# Changing an antibody Fv against a helix-turn-helix protein

The target is a helix-turn-helix type 11 domain-containing protein from Gammaproteobacteria, possibly just one domain of it. The site is a helical surface near the C-terminal end of the sequence, together with adjoining loops.

Target sequence: MGNHAWVERDDLMIFFLCKFGVENSPLSKQEIADKIGVSLGSVSYRIGNFNAINGVGSATNFAKLSLKVHEQYSNFSIQKLKAIAFT

Starting Fv: VH: EVQLVESGGGLVQPGGSLRLSCVASGFTFSDYYMNWVRQAPGKGLEWLSYINDDGSTTYYADSVKGRFTISRDNAKNSMYLQMNSLRAEDTAVYYCVRSNPGPRGLPSPGNLDSWGQGTLVTVSS VL: DIVMTQSPLSLPVTPGEPASISCRSSQSVDINGISMLDWYLQKPGQSPQLLIYLDDYRASGVPDRFSGSGSGTDFTLKISRVEAEDVGVYYCMQRLSGATFGQGTRLEIK

Predicted structure:
Amino acid sequence: MGNHAWVERDDLMIFFLCKFGVENSPLSKQEIADKIGVSLGSVSYRIGNFNAINGVGSATNFAKLSLKVHEQYSNFSIQKLKAIAFT
Amino acid sequence: EVQLVESGGGLVQPGGSLRLSCVASGFTFSDYYMNWVRQAPGKGLEWLSYINDDGSTTYYADSVKGRFTISRDNAKNSMYLQMNSLRAEDTAVYYCVRSNPGPRGLPSPGNLDSWGQGTLVTVSS
Amino acid sequence: DIVMTQSPLSLPVTPGEPASISCRSSQSVDINGISMLDWYLQKPGQSPQLLIYLDDYRASGVPDRFSGSGSGTDFTLKISRVEAEDVGVYYCMQRLSGATFGQGTRLEIK
């Protein structure tokens, strides 16, 4: 397949990784890439959106959907976010 | 149920000072940005200030910069507005407003998703 | 200082008809192709409530008859079919740099 059309569930998994870390994630980066249907490099690039939103490092570009997820789900507990992102 | 309860409004003379308080319940206060928005009688909304979730960043509208100071105490689920050098044009209902965090690299308050009932401040001789 | 200008300021509408409210900013409110523009509704005697955020996302519980569109400096809120409960004052708000409300559009049933 060509370009992946990102959906909210995809960004929820990436947001979870950024907020709570891989060690707390039910899936590895590679397993998340497989579930979304993208390369591991695409997952790493998408993590860059949340880094930019959070003002971390030098990244400045972010997608609208990633900002929506940041704004809507920043207040979710680890348990609540895990439930909606990974099931 | 999200609750935001403002207090500390009242009558004050020009040049005076007043401190507004907002007590939050029904959500994790320390996860949100907090804002003050006012509405003069019969007029539109005017955003005044935000403070980010841990209190490290504040931002003010030009109309109140230098006179008003926003602060928060996350241990008490409370936000404050210290208003100094008050003028007649500061007469308004003052709303405590919760926002989801905006992008942290911008001076942006995020979306204003929950509003208190407001407290009236009247500045008059 | 970004100025937000709404039109019309008063909008009488027959129930069941569409309504459209314009909001223009004095400079672009976009970053990364994203419009930092929200819409709020203040119903009579109530505090304001969030209606639309980031131009076109509906807040929780907002019916799908409300939609936002636009970019840069020109934005529109549409109500596909006005109901009596939609009466109130509608405000656009930029939040690219601090925040600024428009002056409000009063929607009334005629």

The site ran from target Ala52 to Asn75, with hydrophobic Phe62 and Leu67 near charged Lys64, Lys68 and Glu71. Numbering is sequential along each chain, and antibody residues are labelled heavy or light. All structures were predicted, and all outcomes were computed from them rather than measured. Each design was built on and compared with the best so far, called the reference.

## Light p.Tyr57Glu

Light Tyr57, in CDR-L2, packed against target Lys64 and Lys68. With glutamate there, the design scored level with the reference, and the change was not kept. Glu57 still packed on both lysines and formed a salt bridge with Lys68, which may only have compensated for losing the ring.

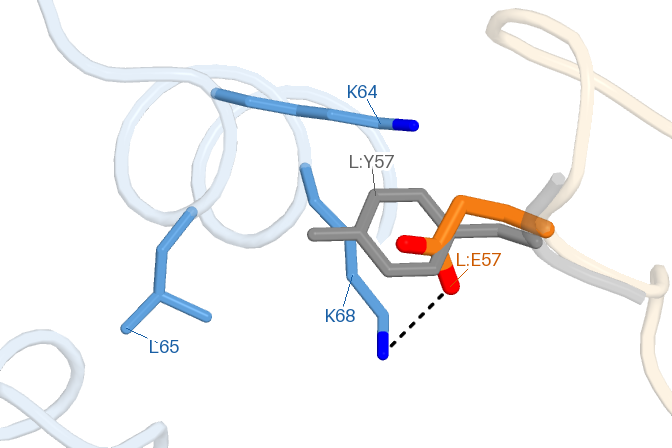
Light p.Tyr57Glu near target Lys64, Leu65 and Lys68, with the old side chain gray, the new one orange and target residues blue. Only one of the repeated predictions is pictured each time, with dashes for its possible hydrogen bonds; the text counts only contacts that most of the models share.

## Heavy p.Pro103Thr, light p.Asn32Lys/p.Tyr53Asp/p.Asp56Glu

Heavy Pro103 rested on target Phe62 and Leu67. Light Asn32 hydrogen-bonded to the target's Thr60 backbone, light framework Tyr53 touched Lys68 and bonded to Gln72, and light Asp56 paired with Lys64.

The design scored far below the reference. No reliable binding arrangement emerged, so there were no new contacts to interpret, and no single change could be blamed.

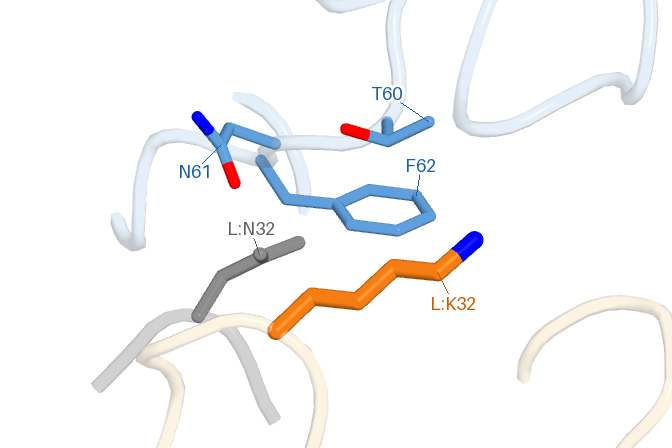
Light p.Asn32Lys beside target Thr60, Asn61 and Phe62.

## Light p.Arg95Lys

Light Arg95, in CDR-L3, formed a salt bridge with target Glu71. Predicted binding was weaker with lysine, although the bridge survived and light Leu54 gained packing on target Lys68 and Glu71. Charge alone was apparently insufficient: arginine's longer reach and broad guanidinium group may suit this carboxylate better.

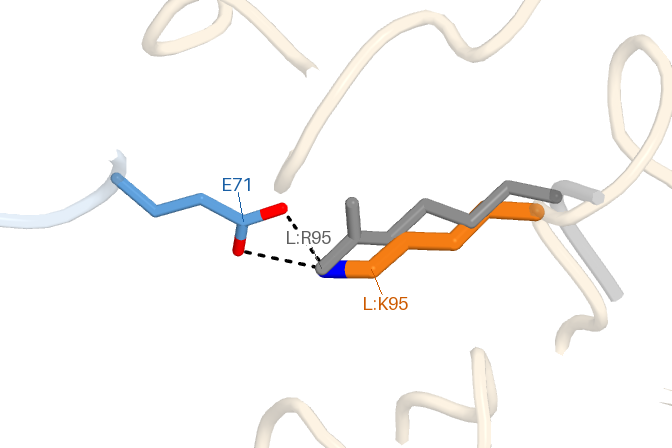
Light p.Arg95Lys with target Glu71.

## Heavy p.Pro101Ser

Heavy Pro101, in CDR-H3, hydrogen-bonded through its backbone to target His70. Serine left the modelled interface about as good as before and was not adopted. It also bonded to His70, suggesting that this contact did not require the proline ring.

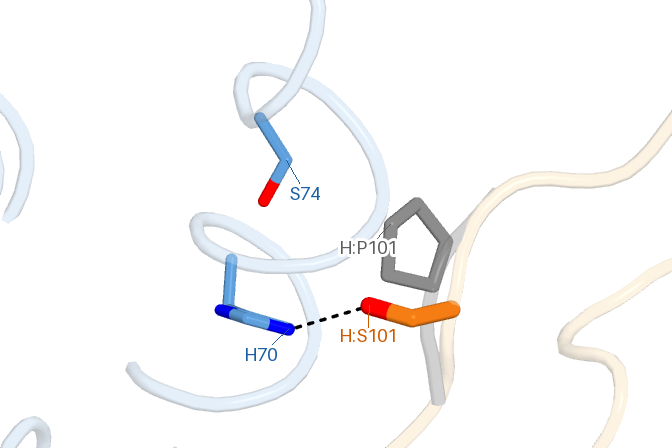
Heavy p.Pro101Ser near target His70 and Ser74.

## Heavy p.Tyr32Trp/p.Pro103Ala

Heavy Tyr32, in CDR-H1, packed on and hydrogen-bonded to target Asn75, while heavy Pro103 lay against Phe62 and Leu67. The design roughly tied with the reference, which stayed in place.

Trp32 retained the packing without the hydrogen bond, and Ala103 touched only Phe62. Light Leu54 gained contact with target Lys68. Either the lost contacts mattered little, or gains and losses cancelled.

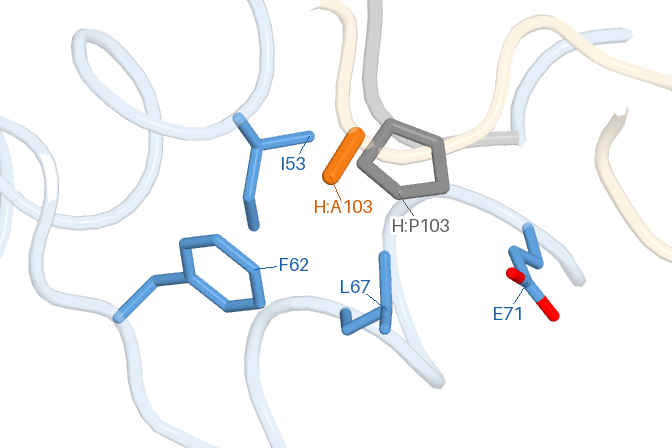
Heavy p.Pro103Ala among target Ile53, Phe62, Leu67 and Glu71.

## Heavy p.Asp31Ser

Heavy Asp31, in CDR-H1, had no consistent contact with the target. With serine, the modelled interface improved, and this design became the reference.

Ser31 packed on target Asn75. Elsewhere, heavy Gly105 gained a backbone-to-backbone hydrogen bond with target Ile53 and light Ile31 reached Phe62, while heavy Pro101 lost its His70 bond. A small neutral residue probably sat more easily beside Asn75 than a carboxylate, letting the loops settle differently.

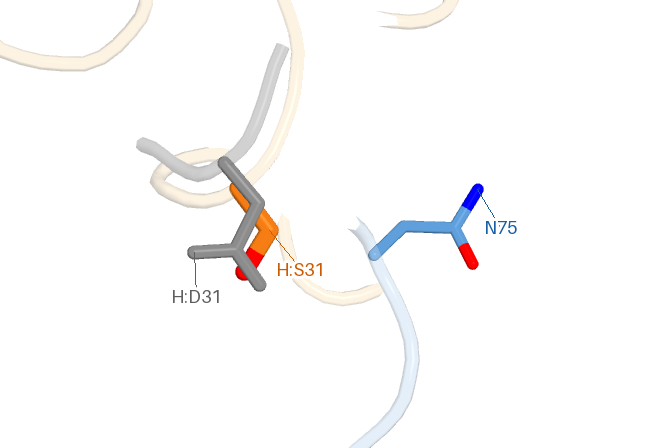
Heavy p.Asp31Ser next to target Asn75.

## Heavy p.Pro101Lys/p.Arg104Leu, light p.Ile34Leu/p.Tyr53Asp

Heavy Pro101 now packed on target Ser74, and heavy Arg104 bonded to the Ile53 backbone and touched Asn54. Light Ile34 lay against target Phe62, Lys64 and Leu67, while light Tyr53 only grazed Lys68, Glu71 and Gln72.

Predicted binding was far weaker, and the complex could not be modelled with confidence. Both designs that ended this way contained light p.Tyr53Asp, which made it a suspect, but it was never tested alone.

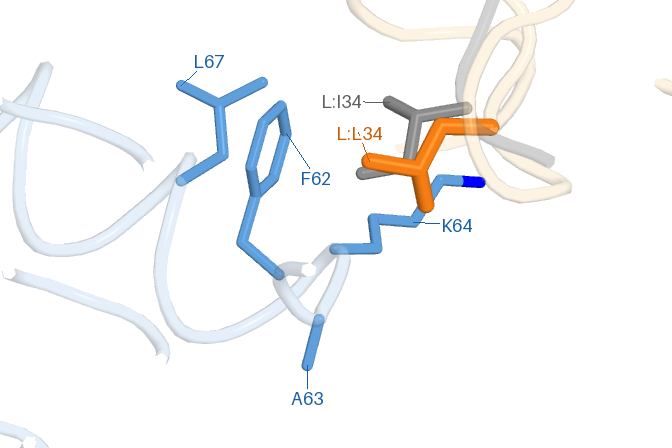
Light p.Ile34Leu with target Phe62, Ala63, Lys64 and Leu67.

## Light p.Leu54Gln

Light Leu54, in CDR-L2, packed on target Leu67 and hydrogen-bonded through its backbone to Lys64. The modelled interface deteriorated sharply with glutamine.

Gln54 kept both contacts and even added a hydrogen bond to target Glu71. Heavy-chain contacts shifted, with some gained, but Ser31 left target Asn75, Pro101 left Ser74 and Gly102 lost its backbone bond to His70. Placing a polar amide against Leu67 probably cost more than the new bond repaid.

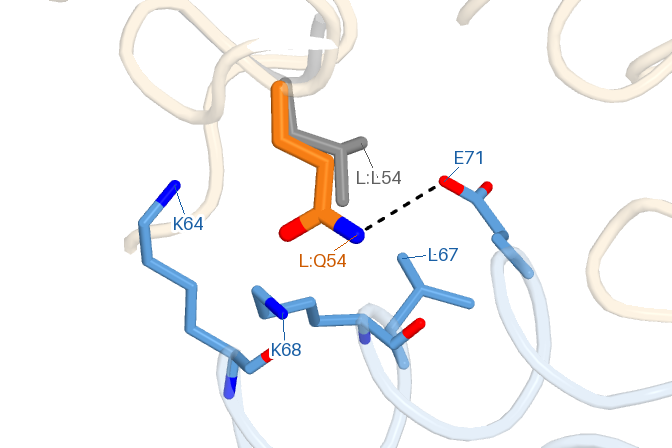
Light p.Leu54Gln among target Lys64, Leu67, Lys68 and Glu71.

## Heavy p.Ser31Gly/p.Gly102Asn

Heavy Ser31 packed on target Asn75, and the backbone of heavy Gly102 bonded to His70. Changing both put the design far below the reference.

Gly31 only brushed Asn75, and Asn102 scarcely reached Glu71. Despite some new contacts elsewhere, heavy Tyr32 lost its Asn75 bond and heavy Gly105 its Ile53 bond. CDR-H3 may have needed glycine's flexibility at 102, though losing the serine could also have contributed.

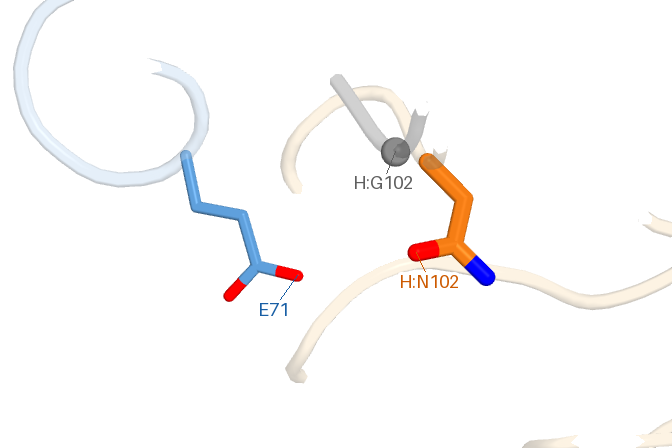
Heavy p.Gly102Asn near target Glu71.

## Light p.Tyr57Trp

Light Tyr57 still lay against target Lys64 and Lys68. Tryptophan made predicted binding much weaker. It packed on the same lysines, and heavy Pro101 regained its bond to target His70, so the contacts did not explain the drop. Since the smaller glutamate had been tolerated, the indole's bulk was a possible cause.

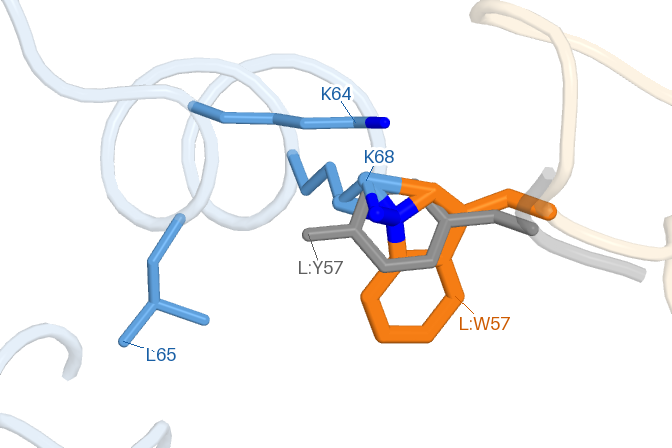
Light p.Tyr57Trp beside target Lys64, Leu65 and Lys68.

## Heavy p.Pro101Phe, light p.Asn32Glu

Heavy Pro101 touched target Ser74, while light Asn32, in CDR-L1, bonded to the Thr60 backbone and packed on Asn61. This design scored below the reference.

Phe101 packed on His70 and Ser74, Glu32 touched Phe62 instead of its former partners, and heavy Gly105 lost its bond to target Ile53. Glutamate normally cannot donate a side-chain hydrogen bond as asparagine does, which could explain the lost Thr60 contact, but the phenylalanine may have shared the blame.

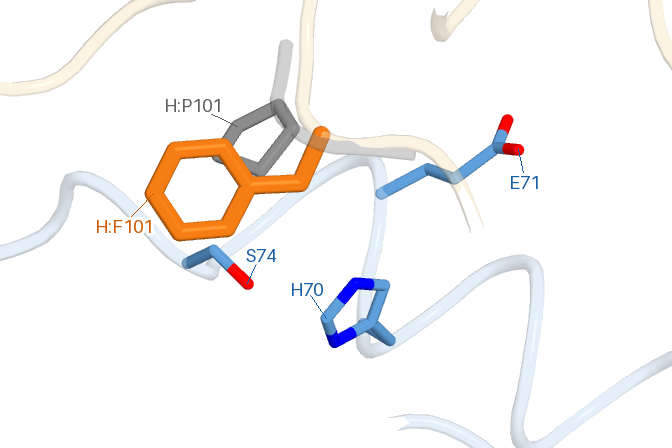
Heavy p.Pro101Phe with target His70, Glu71 and Ser74.

## Heavy p.Tyr32Lys, light p.Ile31Leu

Heavy Tyr32 packed on and bonded to target Asn75, and light Ile31 touched Phe62. The modelled interface deteriorated when both were replaced.

The new residues reproduced those contacts, but CDR-H3 rearranged. It gained contacts through heavy Asn100, Pro101 and Pro103, while heavy Gly102 and Gly105 lost their backbone bonds to target His70 and Ile53. Either change might have disturbed the loop indirectly.

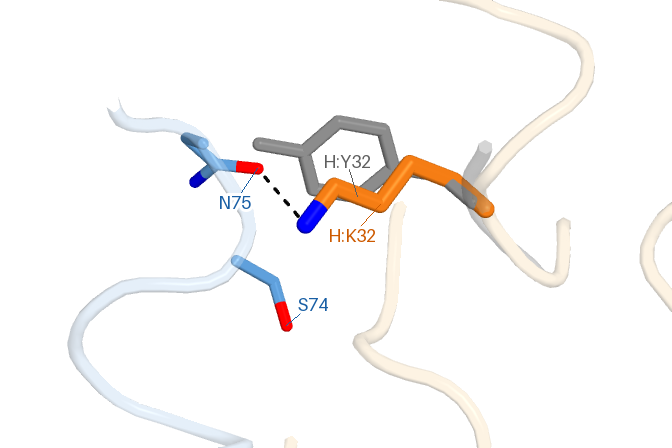
Heavy p.Tyr32Lys near target Ser74 and Asn75, with the old binder laid onto the new pose.

## Heavy p.Tyr32Trp/p.Gly105Val

Heavy Tyr32 held its contacts with target Asn75, and heavy Gly105 bonded backbone to backbone with Ile53. Predicted binding was stronger, and both changes were carried into the new reference.

Trp32 packed on Asn75 without a hydrogen bond, and Val105 preserved the Ile53 bond. No added contact explained the gain. Valine may have stiffened the loop in a useful shape, but its effect was not separated from the tryptophan's.

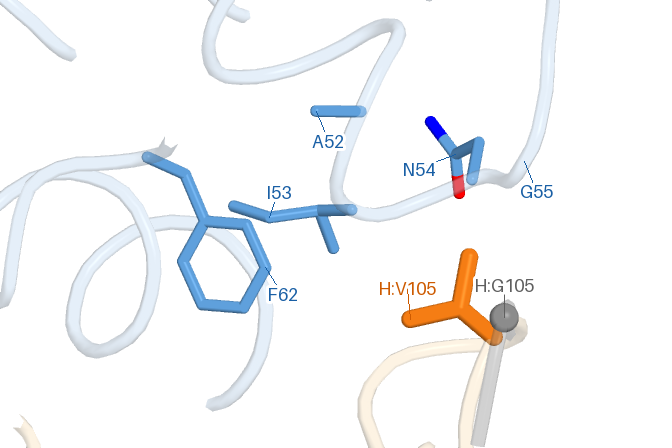
Heavy p.Gly105Val beside target Ala52, Ile53, Asn54, Gly55 and Phe62.

## Heavy p.Trp32Tyr/p.Pro103Ala/p.Val105Phe, light p.Asp55Asn

Heavy Trp32 packed on target Asn75, heavy Pro103 touched Leu67, and heavy Val105 bonded to Ile53. Light Asp55 had no stable contact. The design scored below the reference.

Tyr32 restored the Asn75 hydrogen bond, Ala103 made only glancing contacts, and light Asn55 stayed unengaged. Phe105 packed on target Ala52, Ile53 and Phe62 but lacked the backbone bond, and light Ile31 lost Phe62. The large ring may have crowded this patch, although the other changes clouded that reading.

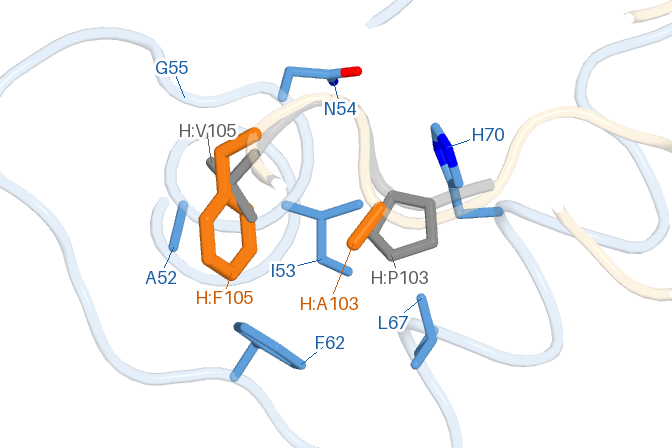
Heavy p.Val105Phe/p.Pro103Ala with target Ala52, Ile53, Phe62, Leu67 and His70.

## Heavy p.Pro101Ser

In the reference carrying heavy Trp32 and Val105, heavy Pro101 packed on target Ser74. Serine left predicted binding essentially unchanged, so proline stayed. Ser101 bonded to His70, while heavy Asn100 traded a hydrogen bond to target Asn75 for one to the Glu71 backbone. These looked like equivalent ways of meeting the same helix.

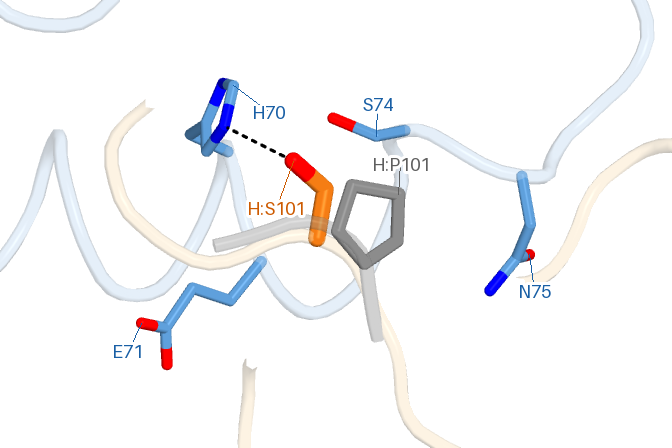
Heavy p.Pro101Ser near target His70, Glu71, Ser74 and Asn75.

## Heavy p.Asn100His/p.Pro103Ala/p.Asn111Arg, light p.Tyr57Glu

Heavy Asn100 packed on target Glu71 and bonded to Asn75, heavy Pro103 touched Leu67, and heavy Asn111 hardly reached Glu71. Light Tyr57 lay against target Lys64 and Lys68. The modelled interface improved, and all four changes were kept.

His100 bonded to the Glu71 backbone and packed on Glu71 and Gln72. Arg111 formed a salt bridge with Glu71 and a hydrogen bond to Gln72, Glu57 bridged to both lysines, and Ala103 made little contact. Better charge matching was a plausible reason, though no change could take sole credit, and Glu57 alone had earlier been neutral.

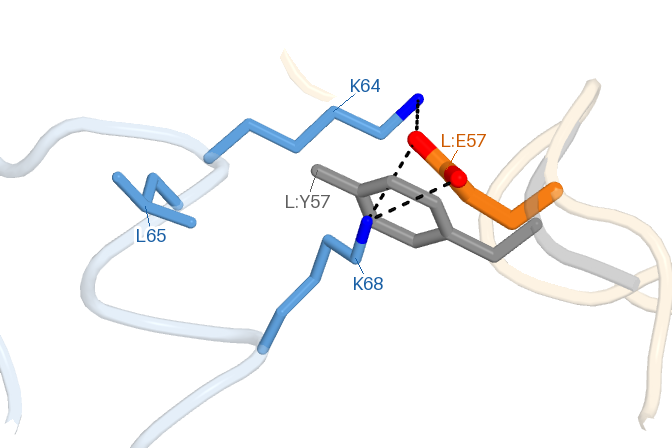
Light p.Tyr57Glu with target Lys64, Leu65 and Lys68.

## The resulting Fv

That last design was the best overall, scoring far above the start with a confidently predicted interface. It carried heavy p.Asp31Ser/p.Tyr32Trp/p.Asn100His/p.Pro103Ala/p.Gly105Val/p.Asn111Arg and light p.Tyr57Glu.

Final Fv: VH: EVQLVESGGGLVQPGGSLRLSCVASGFTFSSWYMNWVRQAPGKGLEWLSYINDDGSTTYYADSVKGRFTISRDNAKNSMYLQMNSLRAEDTAVYYCVRSHPGARVLPSPGRLDSWGQGTLVTVSS VL: DIVMTQSPLSLPVTPGEPASISCRSSQSVDINGISMLDWYLQKPGQSPQLLIYLDDERASGVPDRFSGSGSGTDFTLKISRVEAEDVGVYYCMQRLSGATFGQGTRLEIK

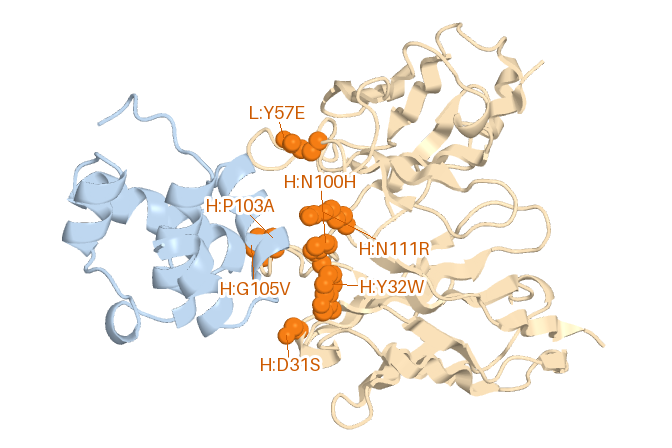
The whole final complex, with the target pale blue, the binder pale orange and side chains that differ from the start as orange spheres.

## What this target wants from a binder

The predictions favored complementary charges around a hydrophobic patch. Target Glu71 was met by arginines at light 95 and heavy 111, with histidine at heavy 100 alongside, and the target lysines by acidic light 56 and 57. Target Phe62 and Leu67 were covered by nonpolar light Ile31, Ile34, Met36 and Leu54, while light Asn32 bonded to the Thr60 backbone.

On the heavy chain, the models favored a small neutral serine at 31 and an aromatic residue at 32 beside target Asn75. The best design also preserved backbone bonds from heavy Gly102 to target His70 and from heavy Arg104 and Val105 to Ile53. Heavy 101 accepted proline or serine.

The clearest things to avoid, each tested alone, were glutamine at light 54, tryptophan at light 57 and lysine at light 95. Aspartate at light 53, asparagine at heavy 102 and large residues at heavy 101 or 105 were suspect only from combinations. An extra hydrogen bond or salt bridge did not by itself ensure stronger predicted binding.